Interviewer: The target is DEHA2F13706p, with this sequence: MGRKLISSGSTFEKEIGYSRAVVVGEMVFVSGTTGYDYTTMEISDNVIEQADQTIRNIENALVEAGSCLQDVVKVTYILPDASEFERCWPTLRKYFGNIKPAATMISAKLADISMKIEIEVIALKVH

The starting nanobody is: QVQLQESGGGLVQPGGSLRLSCAASGRTSGKLAMSWFRQAPGKEREFVATALYSGDSTFYADSVQGRFTVSRDNAKNTVYLQMNSLKPEDTAVYYCAIGPPFSPSYDAAYWGQGTQVTVSS

The two are predicted to dock like this:
Amino acid sequence: MGRKLISSGSTFEKEIGYSRAVVVGEMVFVSGTTGYDYTTMEISDNVIEQADQTIRNIENALVEAGSCLQDVVKVTYILPDASEFERCWPTLRKYFGNIKPAATMISAKLADISMKIEIEVIALKVH
Amino acid sequence: QVQLQESGGGLVQPGGSLRLSCAASGRTSGKLAMSWFRQAPGKEREFVATALYSGDSTFYADSVQGRFTVSRDNAKNTVYLQMNSLKPEDTAVYYCAIGPPFSPSYDAAYWGQGTQVTVSS
């Protein structure tokens, strides 16, 4: 059983040595993702909008890996400002409310001050 | 549309220094990373250094760590590369690039035309 690497062709993926996602058997591990809109090269100043864009970016990676948001079993939320997490709840509920993955939230600095939330997921593909 | 203009390349002796600049003009609608890449003749383009939007987060290829320093001036939309202790293997065309950090697509970055750096005795 080998691993399948999902790459977006990003320069940083090559230079740092990471993949957009990794598929091992039925498991999909999606790298930590932030709220940039890669079609406009924008990131919102609003954590709620960043959370929405982040989950849509994650969904795209899952689809490329042959999976979907319904397959997510674990989610980790990372916010530099823990007080902003509650503002994201309606958005998180929109995407995960019926899926109910195991969840962790931590507060930590992210790679750049413009990033207000980073999300990573693990999915288990189900037929 | 964003246009990138590199400058500061040239001929220098081993052990010397050069400072590259790359100014972004035109409209940018995001808080983007600014990076330097280089391509020597017959080789693939390789990463050199990047500065994230705040400038607090920088990182470097192993081959240039400790010799090169990347910095940026967000008011001028300009990134700089201070290259010290230059070696013949640093000879390359140096390209500036701007795009979202950790972008999922190579197409999400804008590239400059490049500036030649030649390190020769």
């Amino acid at each position: 059983m080998g691993r399948k690497l999902i790459s977006s062709g990003s320069t940083f993926e090559k230079e740092i040595g990471y993949s957009r996602a990794v598929v091992v058997g039925e498991m999909v591990f999606v790298s930590g993702t932030t709220g940039y809109d890669y079609t406009t090269m924008e990131i919102s100043d609003n954590v709620i909008e960043q959370a929405d864009q982040t989950i849509r970016n994650i969904e795209n990676a899952l689809v490329e890996a042959g999976s979907c948001l319904q397959d997510v079993v674990k989610v980790t939320y990372i916010l530099p400002d823990a007080s902003e997490f509650e503002r994201c709840w309606p958005t998180l509920r929109k995407y995960f409310g019926n899926i109910k993955p195991a969840a962790t939230m931590i507060s930590a600095k992210l790679a750049d001050i413009s990033m207000k939330i980073e999300i990573e997921v693990i999915a288990l593909k189900v037929h | 549309q964003v246009q990138l203009q590199e400058s500061g390349g040239g001929l220098v002796q081993p052990g010397g220094s050069l400072r590259l600049s790359c100014a972004a003009s035109g409209r940018t609608s995001g808080k983007l990373a600014m990076s330097w890449f280089r391509q020597a003749p017959g080789k693939e383009r390789e990463f050199v250094a990047t500065a994230l939007y705040s400038g607090d987060s920088t990182f470097y290829a192993d081959s240039v760590q400790g010799r090169f320093t990347v910095s940026r001036d967000n008011a001028k939309n300009t990134v700089y590369l201070q290259m010290n202790s230059l070696k013949p293997e640093d000879t390359a065309v140096y390209y500036c690039a701007i795009g979202p950090p950790f972008s999922p697509s190579y197409d999400a970055a804008y590239w400059g035309q490049g500036t030649q750096v030649t390190v020769s005795s």

All structures, and all verdicts on whether binding rises, falls or holds steady, are computed rather than measured. What does F102I in the binder's CDR3 do?

Designer: Computed binding goes down. F102 rests against the target's F12 and I16, and with isoleucine the binder cannot be placed reliably. That hydrophobic patch may need a broad aromatic ring. The starting design remains the parent sequence.

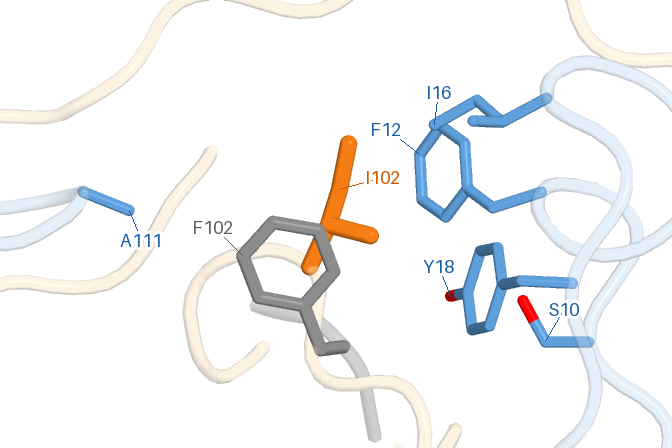
F102I near target F12, I16 and Y18, with the old side chain gray, the new one orange and target residues blue. Each close-up shows one of several predicted models, with close polar atoms joined by dashes; only those that persist from model to model count as bonds in the text.

Interviewer: What about S54G in CDR2, with S103R and P104I in CDR3?

Designer: Computed binding goes up sharply. G54 keeps a backbone hydrogen bond to target D112 but loses contact with I113. Binder positions 103 and 104 give up backbone bonds to target S10 and S8. Instead, R103 lies against target Y38 and hydrogen-bonds to it, despite the like charge of target R20 nearby, while I104 meets target F12 and bonds backbone to backbone with T11. Replacing proline frees a backbone NH, which may help, but this variant cannot apportion credit. All three mutations enter the parent sequence.

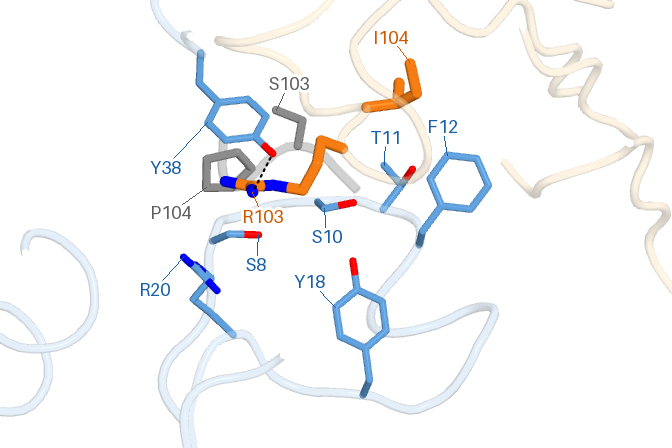
S103R and P104I with target T11, F12, R20 and Y38.

Interviewer: How does G30Y in CDR1 fare?

Designer: It outperforms the parent sequence in silico and is kept. Neither residue makes a lasting target contact, so the effect may be indirect. The binder's R27 gains hydrogen bonds to the backbone of target T40 and M41, and its L32 gains packing against target Y36. Replacing a flexible glycine may steady the loop.

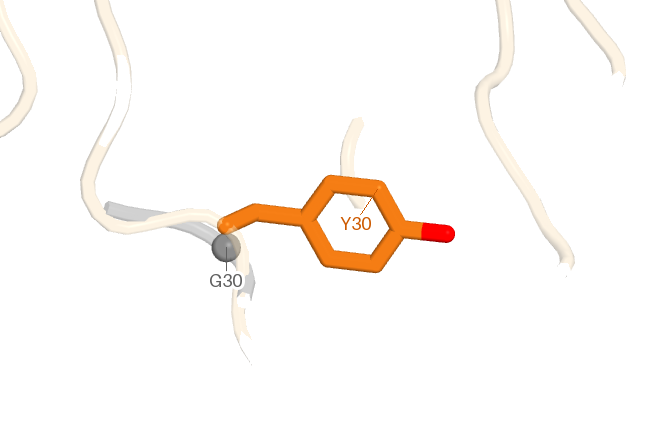
G30Y, with no target residue close enough to be drawn.

Interviewer: And R27L in CDR1, with P101D and S105N in CDR3?

Designer: Computed binding goes down steeply, and the binder shifts position. L27 loses arginine's hydrogen bonds and its salt bridge to target E42. D101 retains only target M115 of proline's two partners, losing Y36, and N105 merely grazes target S8 and G9. Binder R103 also leaves target Y38. Lost polar bonds and a charge on a hydrophobic surface are both plausible causes.

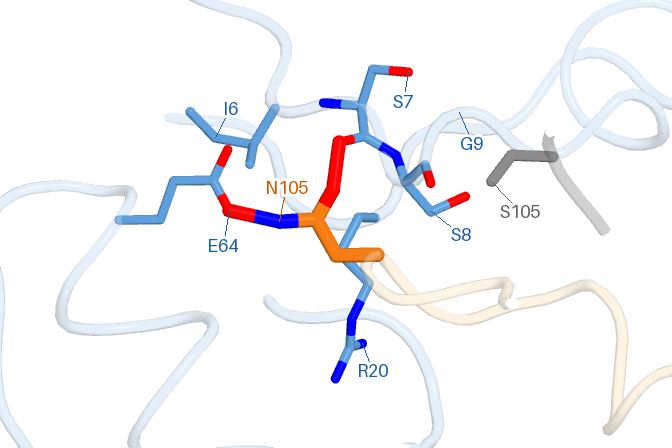
S105N near target S8, G9 and R20, with the old binder laid onto the new pose.

Interviewer: What happens with R27K, I104L and S105T?

Designer: That variant underperforms in silico. K27 preserves the salt bridge to target E42 but not the bonds to T40 and M41, perhaps because lysine lacks arginine's spread of hydrogen-bond donors. L104 loses its hold on target T11 and F12, and T105 only skims the target's S8 to S10. Each mutation is chemically conservative, yet together they cost contacts in two loops.

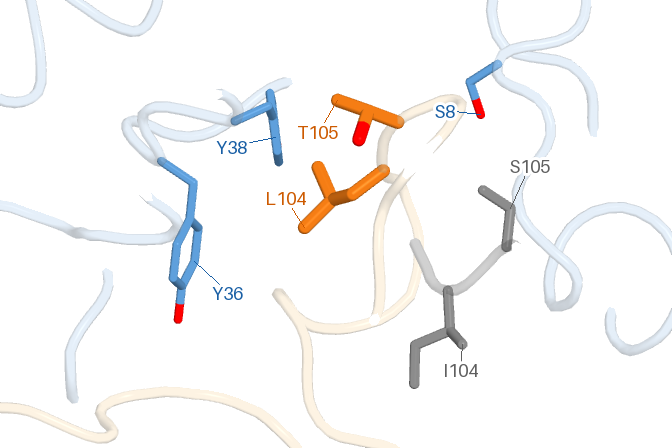
I104L and S105T with target S8, Y36 and Y38, the old binder superimposed on the new pose.

Interviewer: What does P100M do in CDR3?

Designer: It sends computed binding down. Methionine touches the same target residues as proline, Y36, Y38 and M41, so local contacts don't explain the drop. In CDR1, however, R27 loses its bonds to target M41 and E42, and L32 leaves target Y36. Proline's rigidity may help neighboring loops fit together.

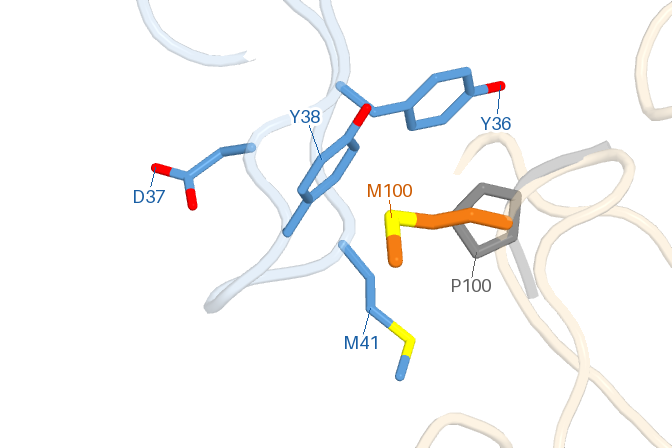
P100M beside target Y36, Y38 and M41.

Interviewer: How about K31A in CDR1, together with P101Q and R103S?

Designer: The variant underperforms by a wide margin in silico, with no dependable model of the complex. In the parent sequence, K31 forms a salt bridge with target D45 and lies along I43 and S114. Alanine has neither the charge nor the reach. The side chains meeting target Y36, M115 and Y38 change too, so the blame cannot be assigned.

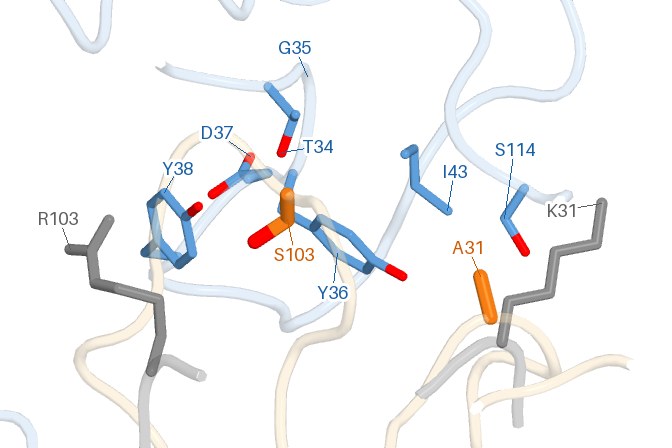
R103S and K31A near target Y36, Y38, I43 and S114, with the variant laid onto the earlier design's pose.

Interviewer: And L52G in CDR2?

Designer: Computed binding goes down. Leucine covers target A111 and D112, whereas glycine hardly reaches D112. New contacts appear, including a salt bridge from binder D56 to target K109, but they apparently do not make up for the missing side chain.

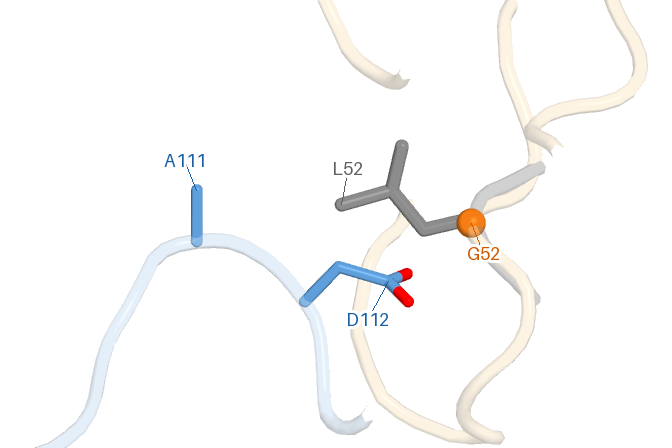
L52G beside target A111 and D112.

Interviewer: What does K31N do by itself?

Designer: Computed binding goes down a long way. Asparagine keeps the backbone hydrogen bond to target Y36 and adds a bond to S114, but loses the D45 salt bridge and the I43 contact. Binder I104 also loses a backbone bond to target S10. This single mutation suggests that lysine's length and positive charge matter greatly here.

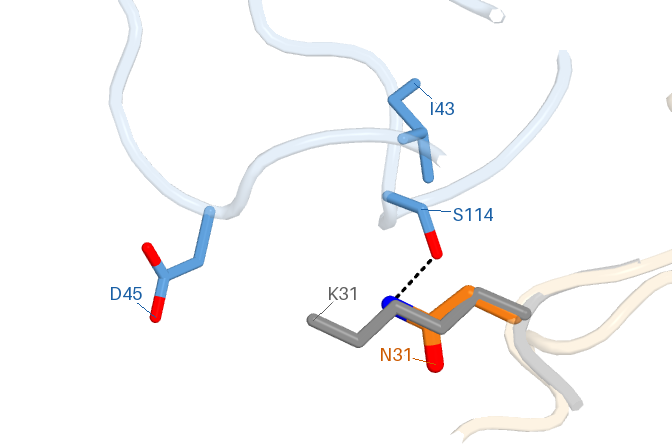
K31N with target I43, D45 and S114.

Interviewer: What comes of L32D, L52V and A108V, one in each CDR?

Designer: Together they underperform heavily in silico, and the binder's placement becomes uncertain. L32 normally sits against target Y36 and M41, a greasy surface likely to disfavor aspartate. Valine also shortens binder position 52, while A108 has only a glancing contact with target M41 to lose. L32D is a reasonable suspect, but it isn't isolated.

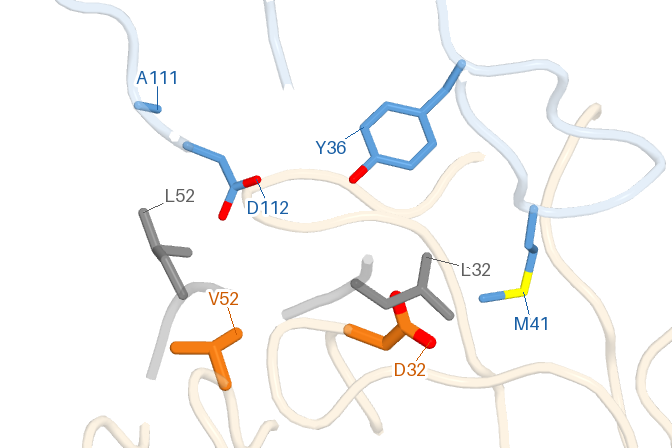
L32D and L52V with target Y36, M41, A111 and D112.

Interviewer: How does R103L compare with the parent sequence?

Designer: It underperforms in silico. Leucine removes the positive charge near target R20, but also gives up the packing and hydrogen bond with Y38, and only brushes Y18. Binder I104 loses its bond to target S10 as well. Arginine's contacts seem to outweigh any repulsion.

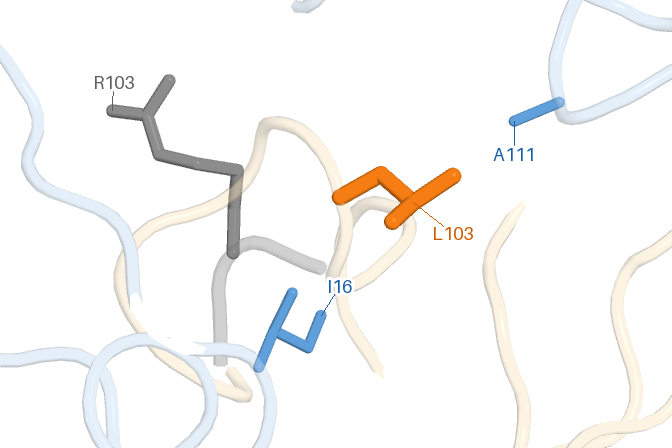
R103L with target I16 and A111, the old binder laid onto the new pose.

Interviewer: What about K31I, Y53R and F102L, across the three CDRs?

Designer: Computed binding goes down sharply, and no trustworthy pose emerges. I31 cannot form the salt bridge to target D45, R53 replaces a ring resting on target I113, and L102 removes the ring against target F12 and I16. The result agrees with the single mutations at 31 and 102, but says little about Y53R itself.

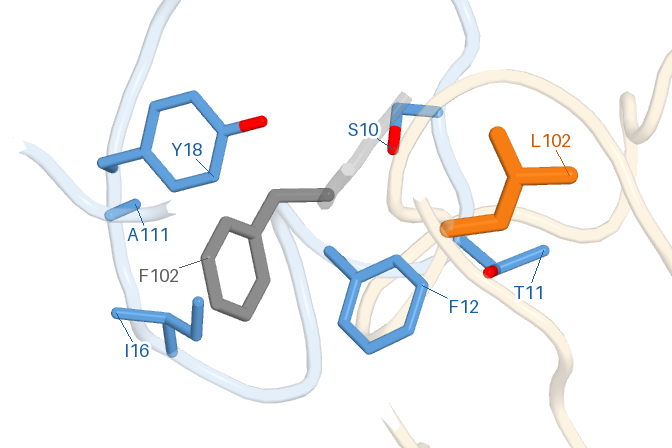
F102L near target F12, I16 and Y18, with the variant superimposed on the earlier design's pose.

Interviewer: And Y110N, at the end of CDR3?

Designer: Computed binding goes up, so N110 joins the parent sequence. Both side chains touch target M41. Elsewhere, binder L52 loses contact with target D112, and binder R103 loses its hydrogen bond to target Y38. The contacts don't explain this gain.

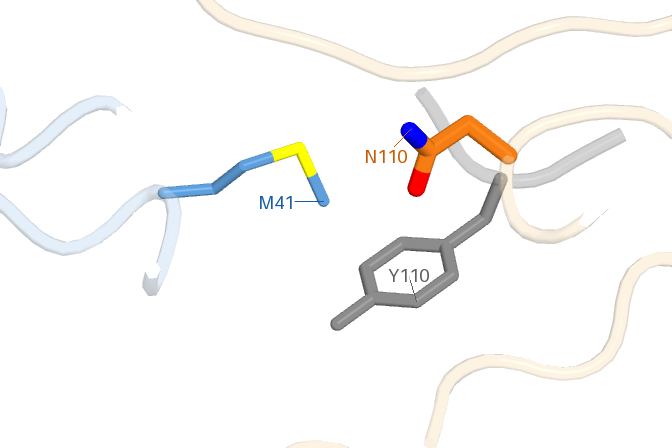
Y110N beside target M41.

Interviewer: What happens when I104P restores the starting residue?

Designer: The reversion underperforms in silico. Proline loses the backbone hydrogen bonds to target T11 and the packing against F12, and binder Y106 also comes away from target T11. This isolates a benefit of isoleucine over proline, plausibly from its free backbone NH and the fit of its side chain.

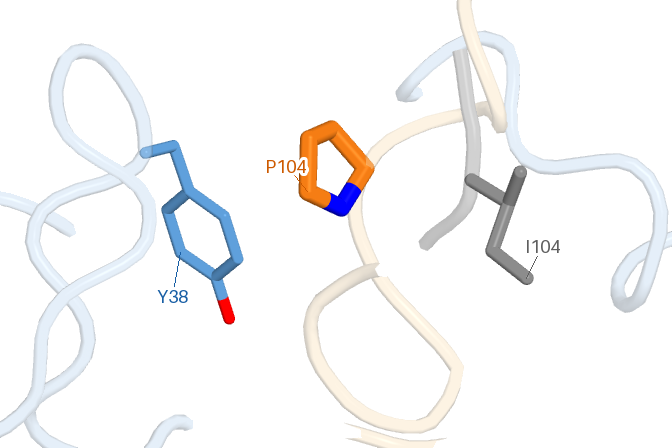
I104P with target Y38, the old binder laid onto the new pose.

Interviewer: How do R103H, I104Y and Y106Q fare together in CDR3?

Designer: They take computed binding down. H103 still meets target Y38, without the charge conflict at R20, and Y104 still meets target F12. But target T11 loses both its backbone bonds from binder position 104 and its packing from 106. That may be the cost, and it suggests that a free NH at 104 is not sufficient.

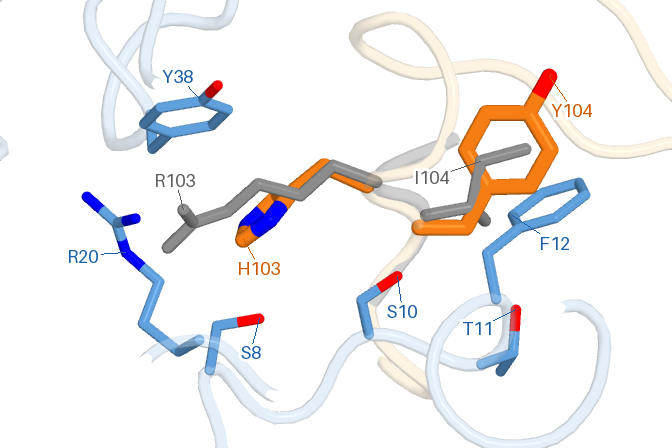
R103H and I104Y among target T11, F12, R20 and Y38.

Interviewer: What about R27Y, G54N and S105T?

Designer: In silico, the variant underperforms the parent sequence. Y27 stays against target M41 but loses the hydrogen bonds and the E42 salt bridge. N54 trades a backbone bond to target D112 for contact with I113, and T105 settles against target G9. The added packing apparently fails to replace the polar bonds, though the mutations cannot be separated.

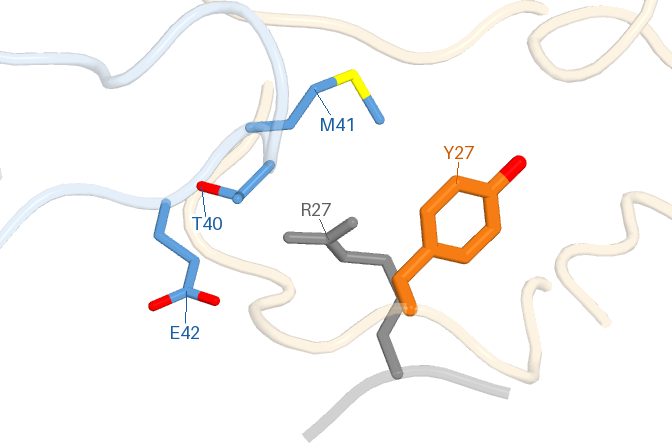
R27Y beside target T40, M41 and E42.

Interviewer: Which design comes out best overall?

Designer: The one carrying G30Y, S54G, S103R, P104I and Y110N. It far outperforms the start in silico, and its interface is predicted with confidence. Its sequence is: QVQLQESGGGLVQPGGSLRLSCAASGRTSYKLAMSWFRQAPGKEREFVATALYGGDSTFYADSVQGRFTVSRDNAKNTVYLQMNSLKPEDTAVYYCAIGPPFRISYDAANWGQGTQVTVSS

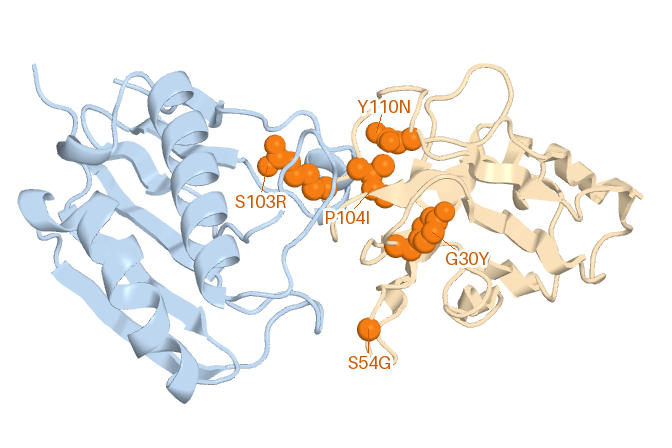
The whole final complex, with the target pale blue, the binder pale orange and side chains that differ from the start as orange spheres.

Interviewer: What does this target want from a binder?

Designer: In CDR1, the predictions favor long, positive side chains facing the target's acids: lysine at 31 for D45 and, less certainly, arginine at 27 for E42 and the adjacent backbone. They favor nonpolar cover over target Y36 and M41, supplied by the binder's L32, P100 and P101, and leucine at 52 against target A111. Binder Y53 and G54 offer backbone bonds to target D112.

Along the target's T11 to I16 helix, the preferred binder has phenylalanine at 102 and isoleucine at 104 with its backbone bonded to target T11, supported by Y106 and framework residues F37, F47 and W111. Arginine at 103 suits target Y38 despite the nearby positive charge. Tyrosine at 30 and asparagine at 110 are favored too, for less clear reasons.

The predictions argue against a short, neutral residue at 31, an aliphatic one at 102, glycine at 52, methionine at 100, leucine at 103 and proline at 104. Aspartate at 32 or 101 also looks unfavorable, though that evidence comes only from combined mutations.